User: The target is Holliday junction resolvase, and the binder is a nanobody, numbered sequentially along its chain. How does the starting design sit?

Target: MPIKTYHKGARAERELIHFLNARGFSCVRSASSGGYMYPVDVVAMKKDVILTFEIKSWAKKPKLDKSKMARFKEWSANAGAFPFLAWYNENRWRFLTLKQAEENQYEDENWMSLDNLISVFGV

Starting nanobody: EVQLVESGGGLVEAGGSLRLSCVASGLTSNRPMMAWFRQVPGQEREFVSHILWIDGSTYYADSVKGRFTISRDNAKNAMYLQMNELKPDDTAVYYCAAATKPYRPSKLLERADFWGQGTQVTVSS

A model of the two together, with the target as the first chain:
Amino acid sequence: MPIKTYHKGARAERELIHFLNARGFSCVRSASSGGYMYPVDVVAMKKDVILTFEIKSWAKKPKLDKSKMARFKEWSANAGAFPFLAWYNENRWRFLTLKQAEENQYEDENWMSLDNLISVFGV
Amino acid sequence: EVQLVESGGGLVEAGGSLRLSCVASGLTSNRPMMAWFRQVPGQEREFVSHILWIDGSTYYADSVKGRFTISRDNAKNAMYLQMNELKPDDTAVYYCAAATKPYRPSKLLERADFWGQGTQVTVSS
Repeated sequence: MPIKTYHKGARAERELIHFLNARGFSCVRSASSGGYMYPVDVVAMKKDVILTFEIKSWAKKPKLDKSKMARFKEWSANAGAFPFLAWYNENRWRFLTLKQAEENQYEDENWMSLDNLISVFGV
Repeated sequence: EVQLVESGGGLVEAGGSLRLSCVASGLTSNRPMMAWFRQVPGQEREFVSHILWIDGSTYYADSVKGRFTISRDNAKNAMYLQMNELKPDDTAVYYCAAATKPYRPSKLLERADFWGQGTQVTVSS
């Protein structure tokens, strides 16, 4: 893993956690750099709501590969969590639900903002 | 102001089918989840199925998986439960519920914000 890519990903995870913490979520991040053991980058919890995130901080719009998606889906379903693909780019967050990703619904209008996510899922 | 009205219940023989409807009125921008529960007299309400409004994701209790199908019609503000292969154990009052947050299924009974009046389903052997 290139050092620069790893540090950018970890910074993005920390920034999302800080934003969610400020809004009353308790968050944990995966300590593992390997994807197959821990298919979820961040877990956020508030009251009886659980959200799971796969985080990408790429310049281009991400798409989730099928094997990663399957592991992410299973882990999240076992936890009763609602899974998202989270994209950080140009100093802003955008979120797509895993179901939208499975259905190849990556059009710009389908991505929700951080404020929209909190409005829908924050307690 | 917010009302959920169930319909479609009735008497059916084992192995038969019914389709329940729940029409919502007064619900506005913050309906992230709708669900079906059922209740046998003297027992607590039991989770049946839910649908997440934002993306249509569904979840089912193990006891109904493969037999029941939840769906929605955003234009009509309606949710449906197609119940196939009905068994006497499915006899209950079925309730529509709505929550403003996507609570875990195990907490939805405690956290639901709105409930309908219920519709009776009776499955004879």

Expert: The structures and binding effects here all come from computation, not measurement. The binder's M33 (CDR1) and L52 (CDR2) rest against target F82. Also in CDR2, I54 meets target M112 and V120, and D55 hydrogen-bonds to target T97. CDR3 spans the target's D48–I50 stretch and its F121–V123 tail, with binder R104 and R111 forming salt bridges to D48.

User: What does S57T do in CDR2?

Expert: It scores below the starting design, our initial reference. Serine only grazes target K99, and with the branched threonine the complex cannot be placed reliably. So faint a contact does not explain the drop.

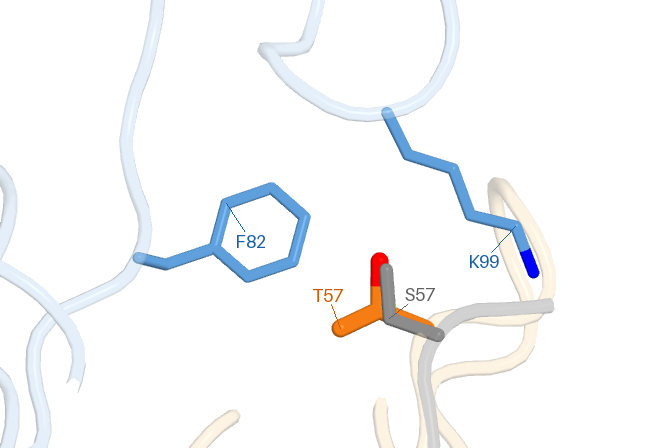
S57T near target F82 and K99, with the old side chain gray, the new one orange and target residues blue. Here and below, any dashes link polar atoms that lie close in one sampled model; the text goes by what most predictions agree on, which may be fewer bonds.

User: And K101I, in CDR3?

Expert: This is predicted to weaken binding. The lysine lies along target G122 and V123 and hydrogen-bonds to the G122 backbone. Isoleucine leaves the binding position uncertain, perhaps because it lacks lysine's reach and polar tip.

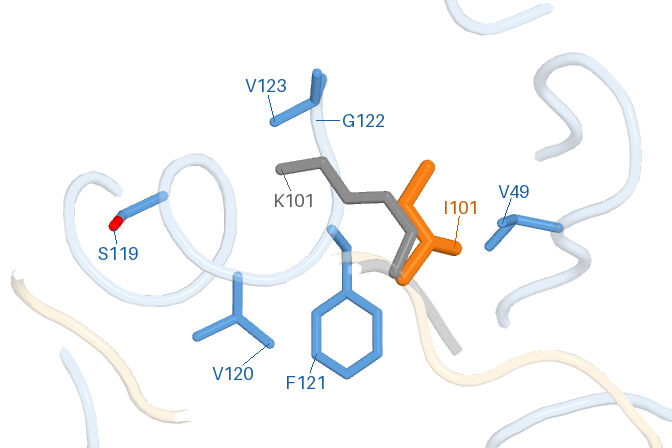
K101I with target V49 and S119 through V123.

User: What about S57N?

Expert: It is expected to hurt. Asparagine is polar like the serine beside target K99, yet no dependable complex emerges. Extra bulk may be unwelcome here.

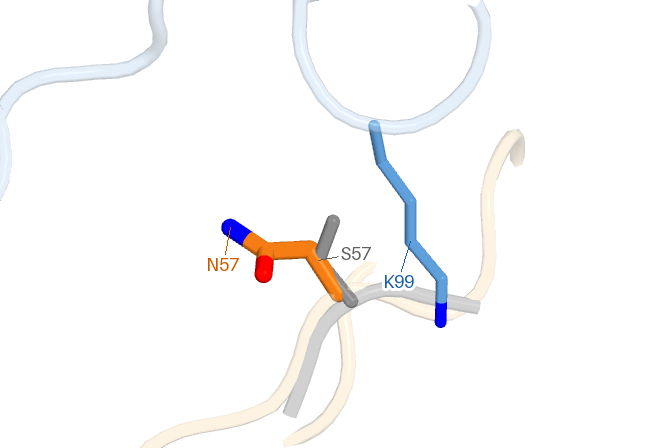
S57N beside target K99.

User: How does Y103R fare in CDR3?

Expert: The variant is predicted to bind more tightly and becomes the reference. Tyrosine leans on target D48, V49 and V123, whereas arginine forms a salt bridge with D48. That charge pairing plausibly outweighs the accompanying loss of binder K101's hydrogen bond to G122.

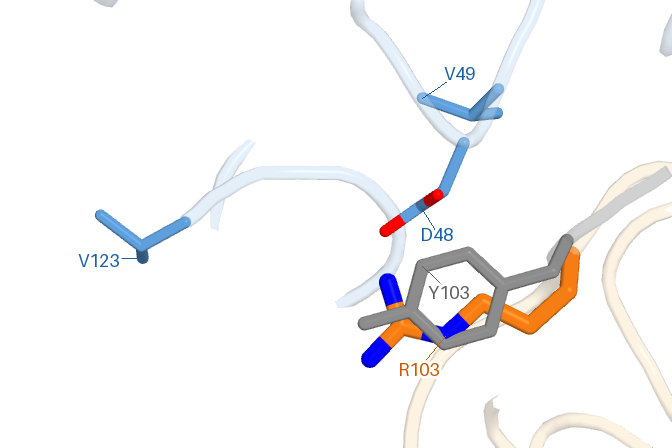
Y103R with target D48, V49 and V123.

User: What happens with R103P?

Expert: It scores far below the reference. The salt bridge to target D48 is gone, and no reliable arrangement is found. Proline also removes a backbone NH and restricts the loop, which may add to the damage.

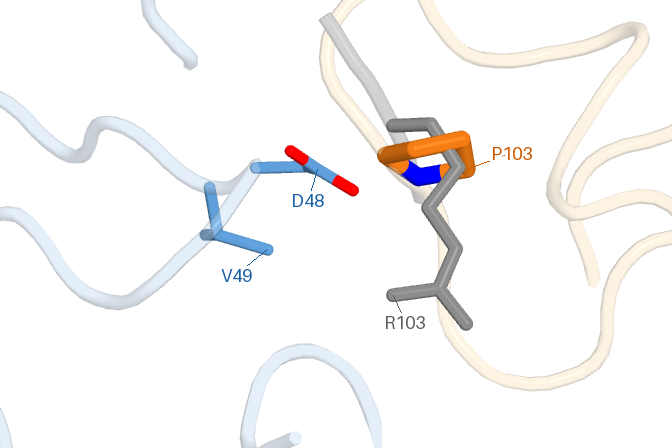
R103P near target D48 and V49.

User: What about S57D+K107N+R111N, spanning CDR2 and CDR3?

Expert: Together they are predicted to weaken binding. D57 touches target K99, as serine does in this reference, and N107 adds a hydrogen bond to target D48. However, N111 gives up arginine's salt bridge to D48, and binder R104 loses its backbone bond there. A looser hold on D48 is a plausible cause, though no substitution is isolated.

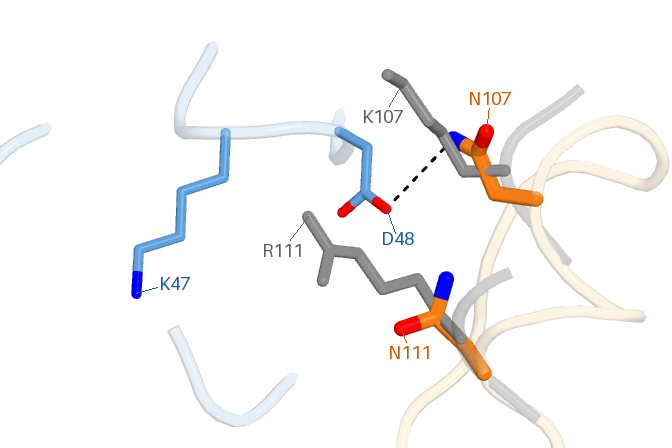
K107N and R111N with target K47 and D48.

User: And P102A, in CDR3?

Expert: Alanine is predicted to be advantageous, and this becomes the reference. It keeps proline's contacts with target F82 and F121 and adds a backbone-to-backbone hydrogen bond with V120. The newly available backbone NH may be responsible. The gain comes even though binder R103 loses its salt bridge to D48.

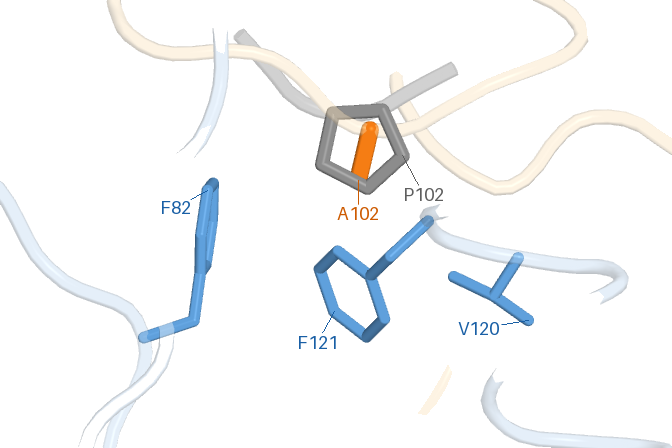
P102A among target F82, V120 and F121.

User: What does L52D do in CDR2?

Expert: It is predicted to be severely damaging. Leucine sits against the ring of target F82, while aspartate yields no trustworthy complex. Burying a charge against that nonpolar surface is probably costly.

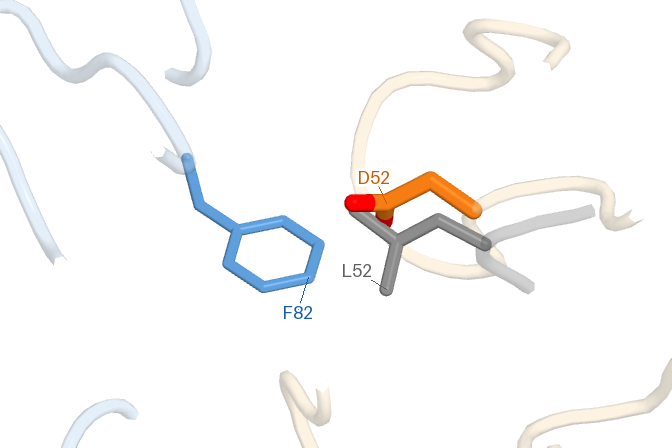
L52D near target F82, with the variant laid onto the earlier design's pose.

User: How about G56A, in the same loop?

Expert: It is predicted to be tolerated, scoring about level, so the reference stays. Glycine and alanine both just brush target K99, suggesting room for a methyl group but little for it to do.

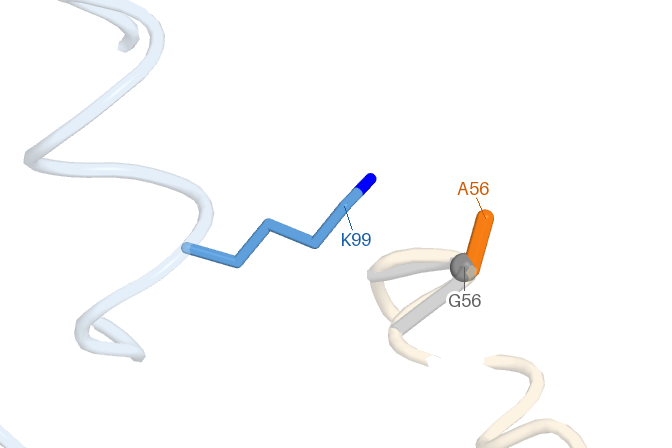
G56A beside target K99.

User: What comes of R103Y+K107R in CDR3?

Expert: The pair scores above the reference and replaces it. The restored tyrosine trades arginine's hydrogen bonds to the target's F121 and G122 backbone for contact with V123, while still touching D48. R107 forms a salt bridge with D48 that lysine lacked, despite approaching the positive target K47, and binder R104 gains a bond to K47's backbone. The new bridge may make a charge at 103 dispensable, but the substitutions are not separated.

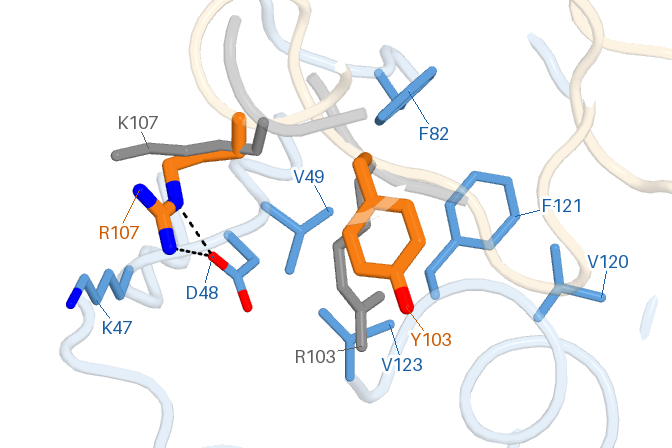
R103Y+K107R with target K47, D48, V49, F82, V120, F121 and V123.

User: And D55I, in CDR2?

Expert: This variant is predicted to bind much more weakly. Aspartate hydrogen-bonds to target T97 and nestles against K99 and Q100. With isoleucine, the placement becomes unreliable, probably because a greasy side chain cannot satisfy this polar patch.

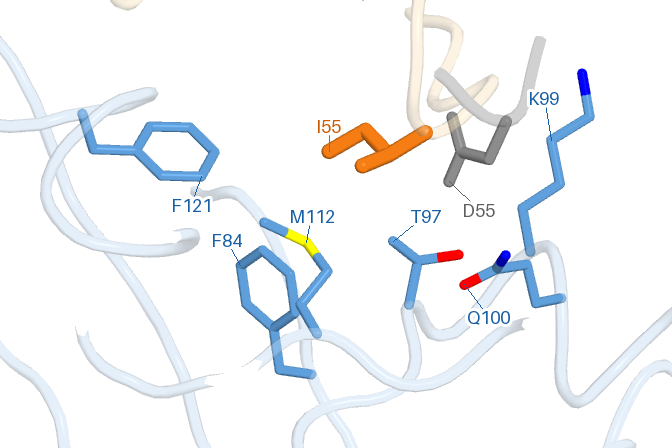
D55I with target F84, T97, K99, Q100, M112 and F121.

User: What about P32H+M33Q+T100R, across CDR1 and CDR3?

Expert: The combination is predicted to strengthen binding and is carried forward as the reference. Binder P32 and M33 touch target V120 and F82 respectively, yet none of the new residues makes a lasting target contact. Instead, binder H50 meets F82, and W53 and I54 settle against V120. The benefit may be indirect, through a shift of CDR2, and cannot be assigned to one substitution.

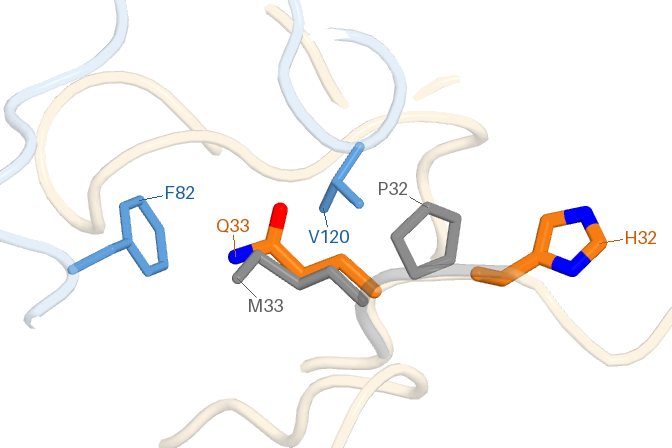
P32H and M33Q near target F82 and V120.

User: How does D55G compare?

Expert: It scores below the reference. Glycine hydrogen-bonds to target T97 through its backbone but loses aspartate's contacts with K99 and Q100. Together with the isoleucine result, this suggests the site needs a polar side chain, perhaps an acidic one to complement K99.

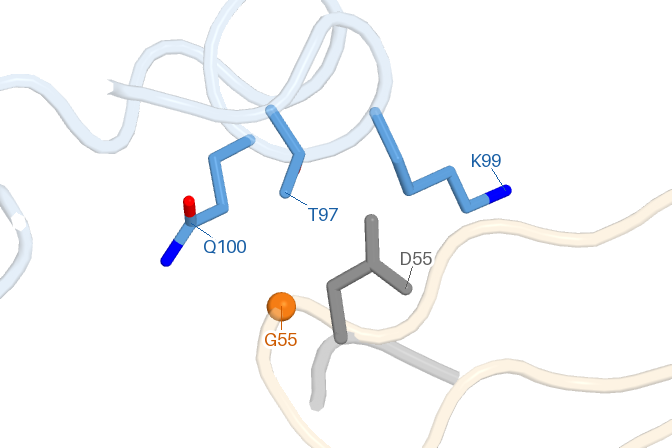
D55G with target T97, K99 and Q100.

User: And H50N, at the start of CDR2?

Expert: It is expected to hurt. Histidine's ring lies against target F82, whereas the smaller asparagine holds no steady target contact, and binder W53 slips off V120. Covering F82 appears to matter.

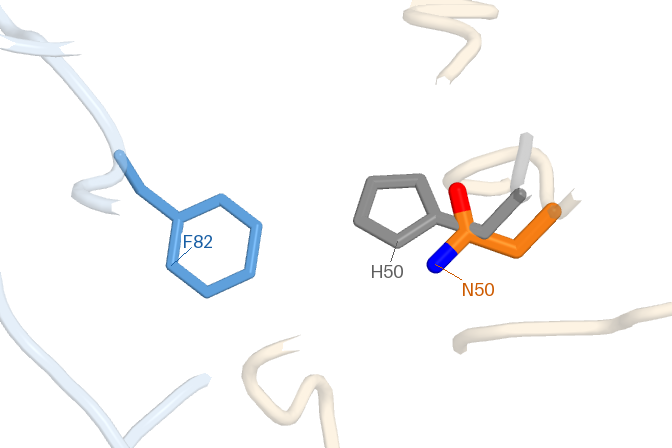
H50N beside target F82.

User: What does R104T do in CDR3?

Expert: Predicted binding is essentially unchanged, and the reference stays. Threonine loses the bond to target K47's backbone but keeps the backbone pairing with D48 and the contact with I50. It also touches V49 and adds a hydrogen bond to D48's backbone. The main chain may matter more here than the charge.

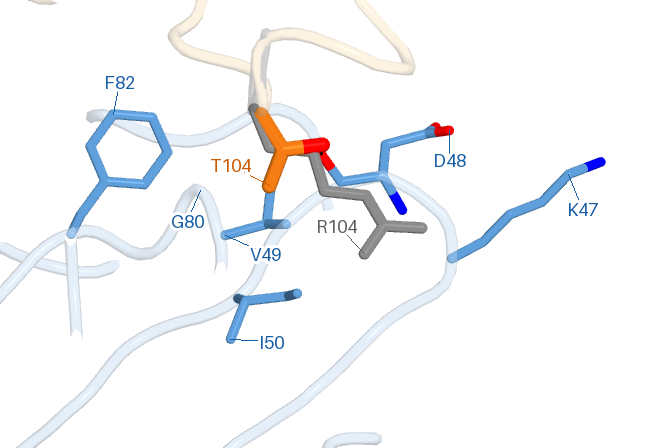
R104T with target K47, D48, V49, I50, G80 and F82.

User: How about G56S, in CDR2?

Expert: It scores about the same as the reference and is not kept. A glancing contact with target K99 becomes a hydrogen bond from the binder's backbone, with no evident benefit.

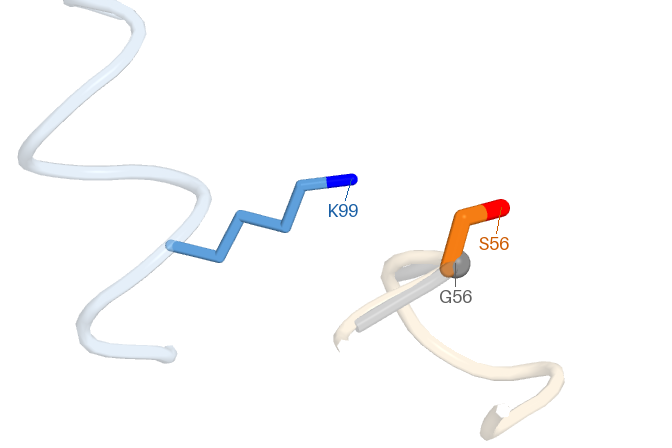
G56S beside target K99.

User: And K101R+Y103W, in CDR3?

Expert: The pair is predicted to bind more weakly. Lysine here hydrogen-bonds to target S119's backbone and lies along F121 and G122, while arginine only skims S119, V120 and V123. Tryptophan keeps tyrosine's D48 contact but swaps G122 for V49. The larger residues may loosen the grip on the target's tail, though either could be responsible.

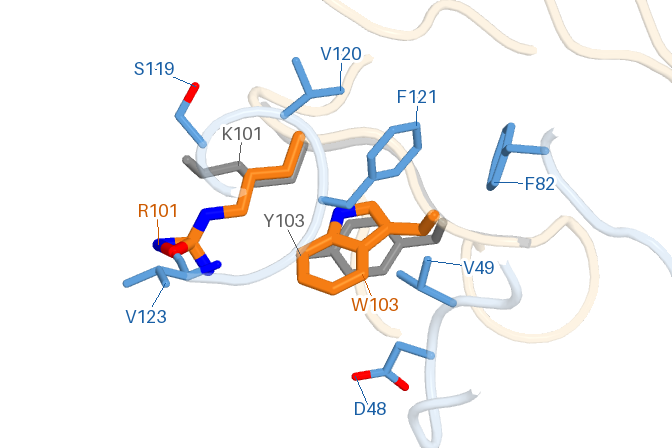
K101R+Y103W with target D48, V49, F82, S119, V120, F121 and V123.

User: Which design is best overall?

Expert: The one carrying P32H+M33Q+T100R+P102A+K107R, with position 103 back to tyrosine. It scores far above the start, and its interface is predicted with confidence.

Final nanobody: EVQLVESGGGLVEAGGSLRLSCVASGLTSNRHQMAWFRQVPGQEREFVSHILWIDGSTYYADSVKGRFTISRDNAKNAMYLQMNELKPDDTAVYYCAAARKAYRPSRLLERADFWGQGTQVTVSS

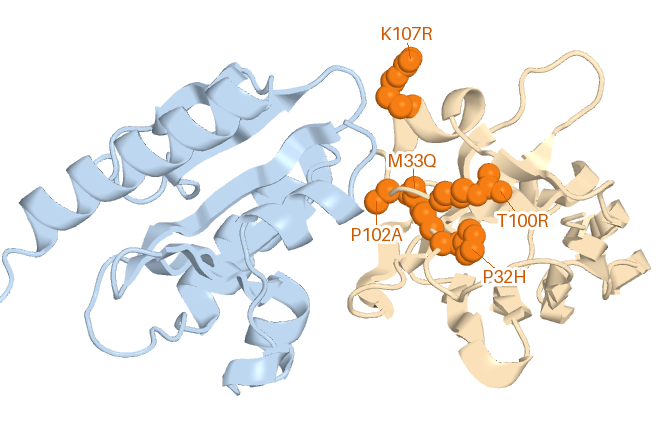
The whole final complex, with the target pale blue, the binder pale orange and side chains that differ from the start as orange spheres.

User: What does this target want from a binder?

Expert: The predictions favor covering its nonpolar surface: a ring and an aliphatic side chain, binder H50 and L52, against target F82, and hydrophobic W53 and I54 against target V120. The polar patch of T97, K99 and Q100 suits aspartate at binder position 55, with a small serine at 57.

In CDR3, they favor lysine at 101 and alanine at 102 for bonding to the backbone of the target's tail. Target D48 pairs with the backbone at 104 and with arginines at 107 and 111. Position 103 suits tyrosine or arginine depending on its neighbors, while 56 accepts alanine or serine and 104 accepts threonine.

The predictions argue most strongly against aspartate at 52, isoleucine at 55 and proline at 103. They also disfavor shrinking H50 or D55, enlarging S57 and removing K101's long polar reach.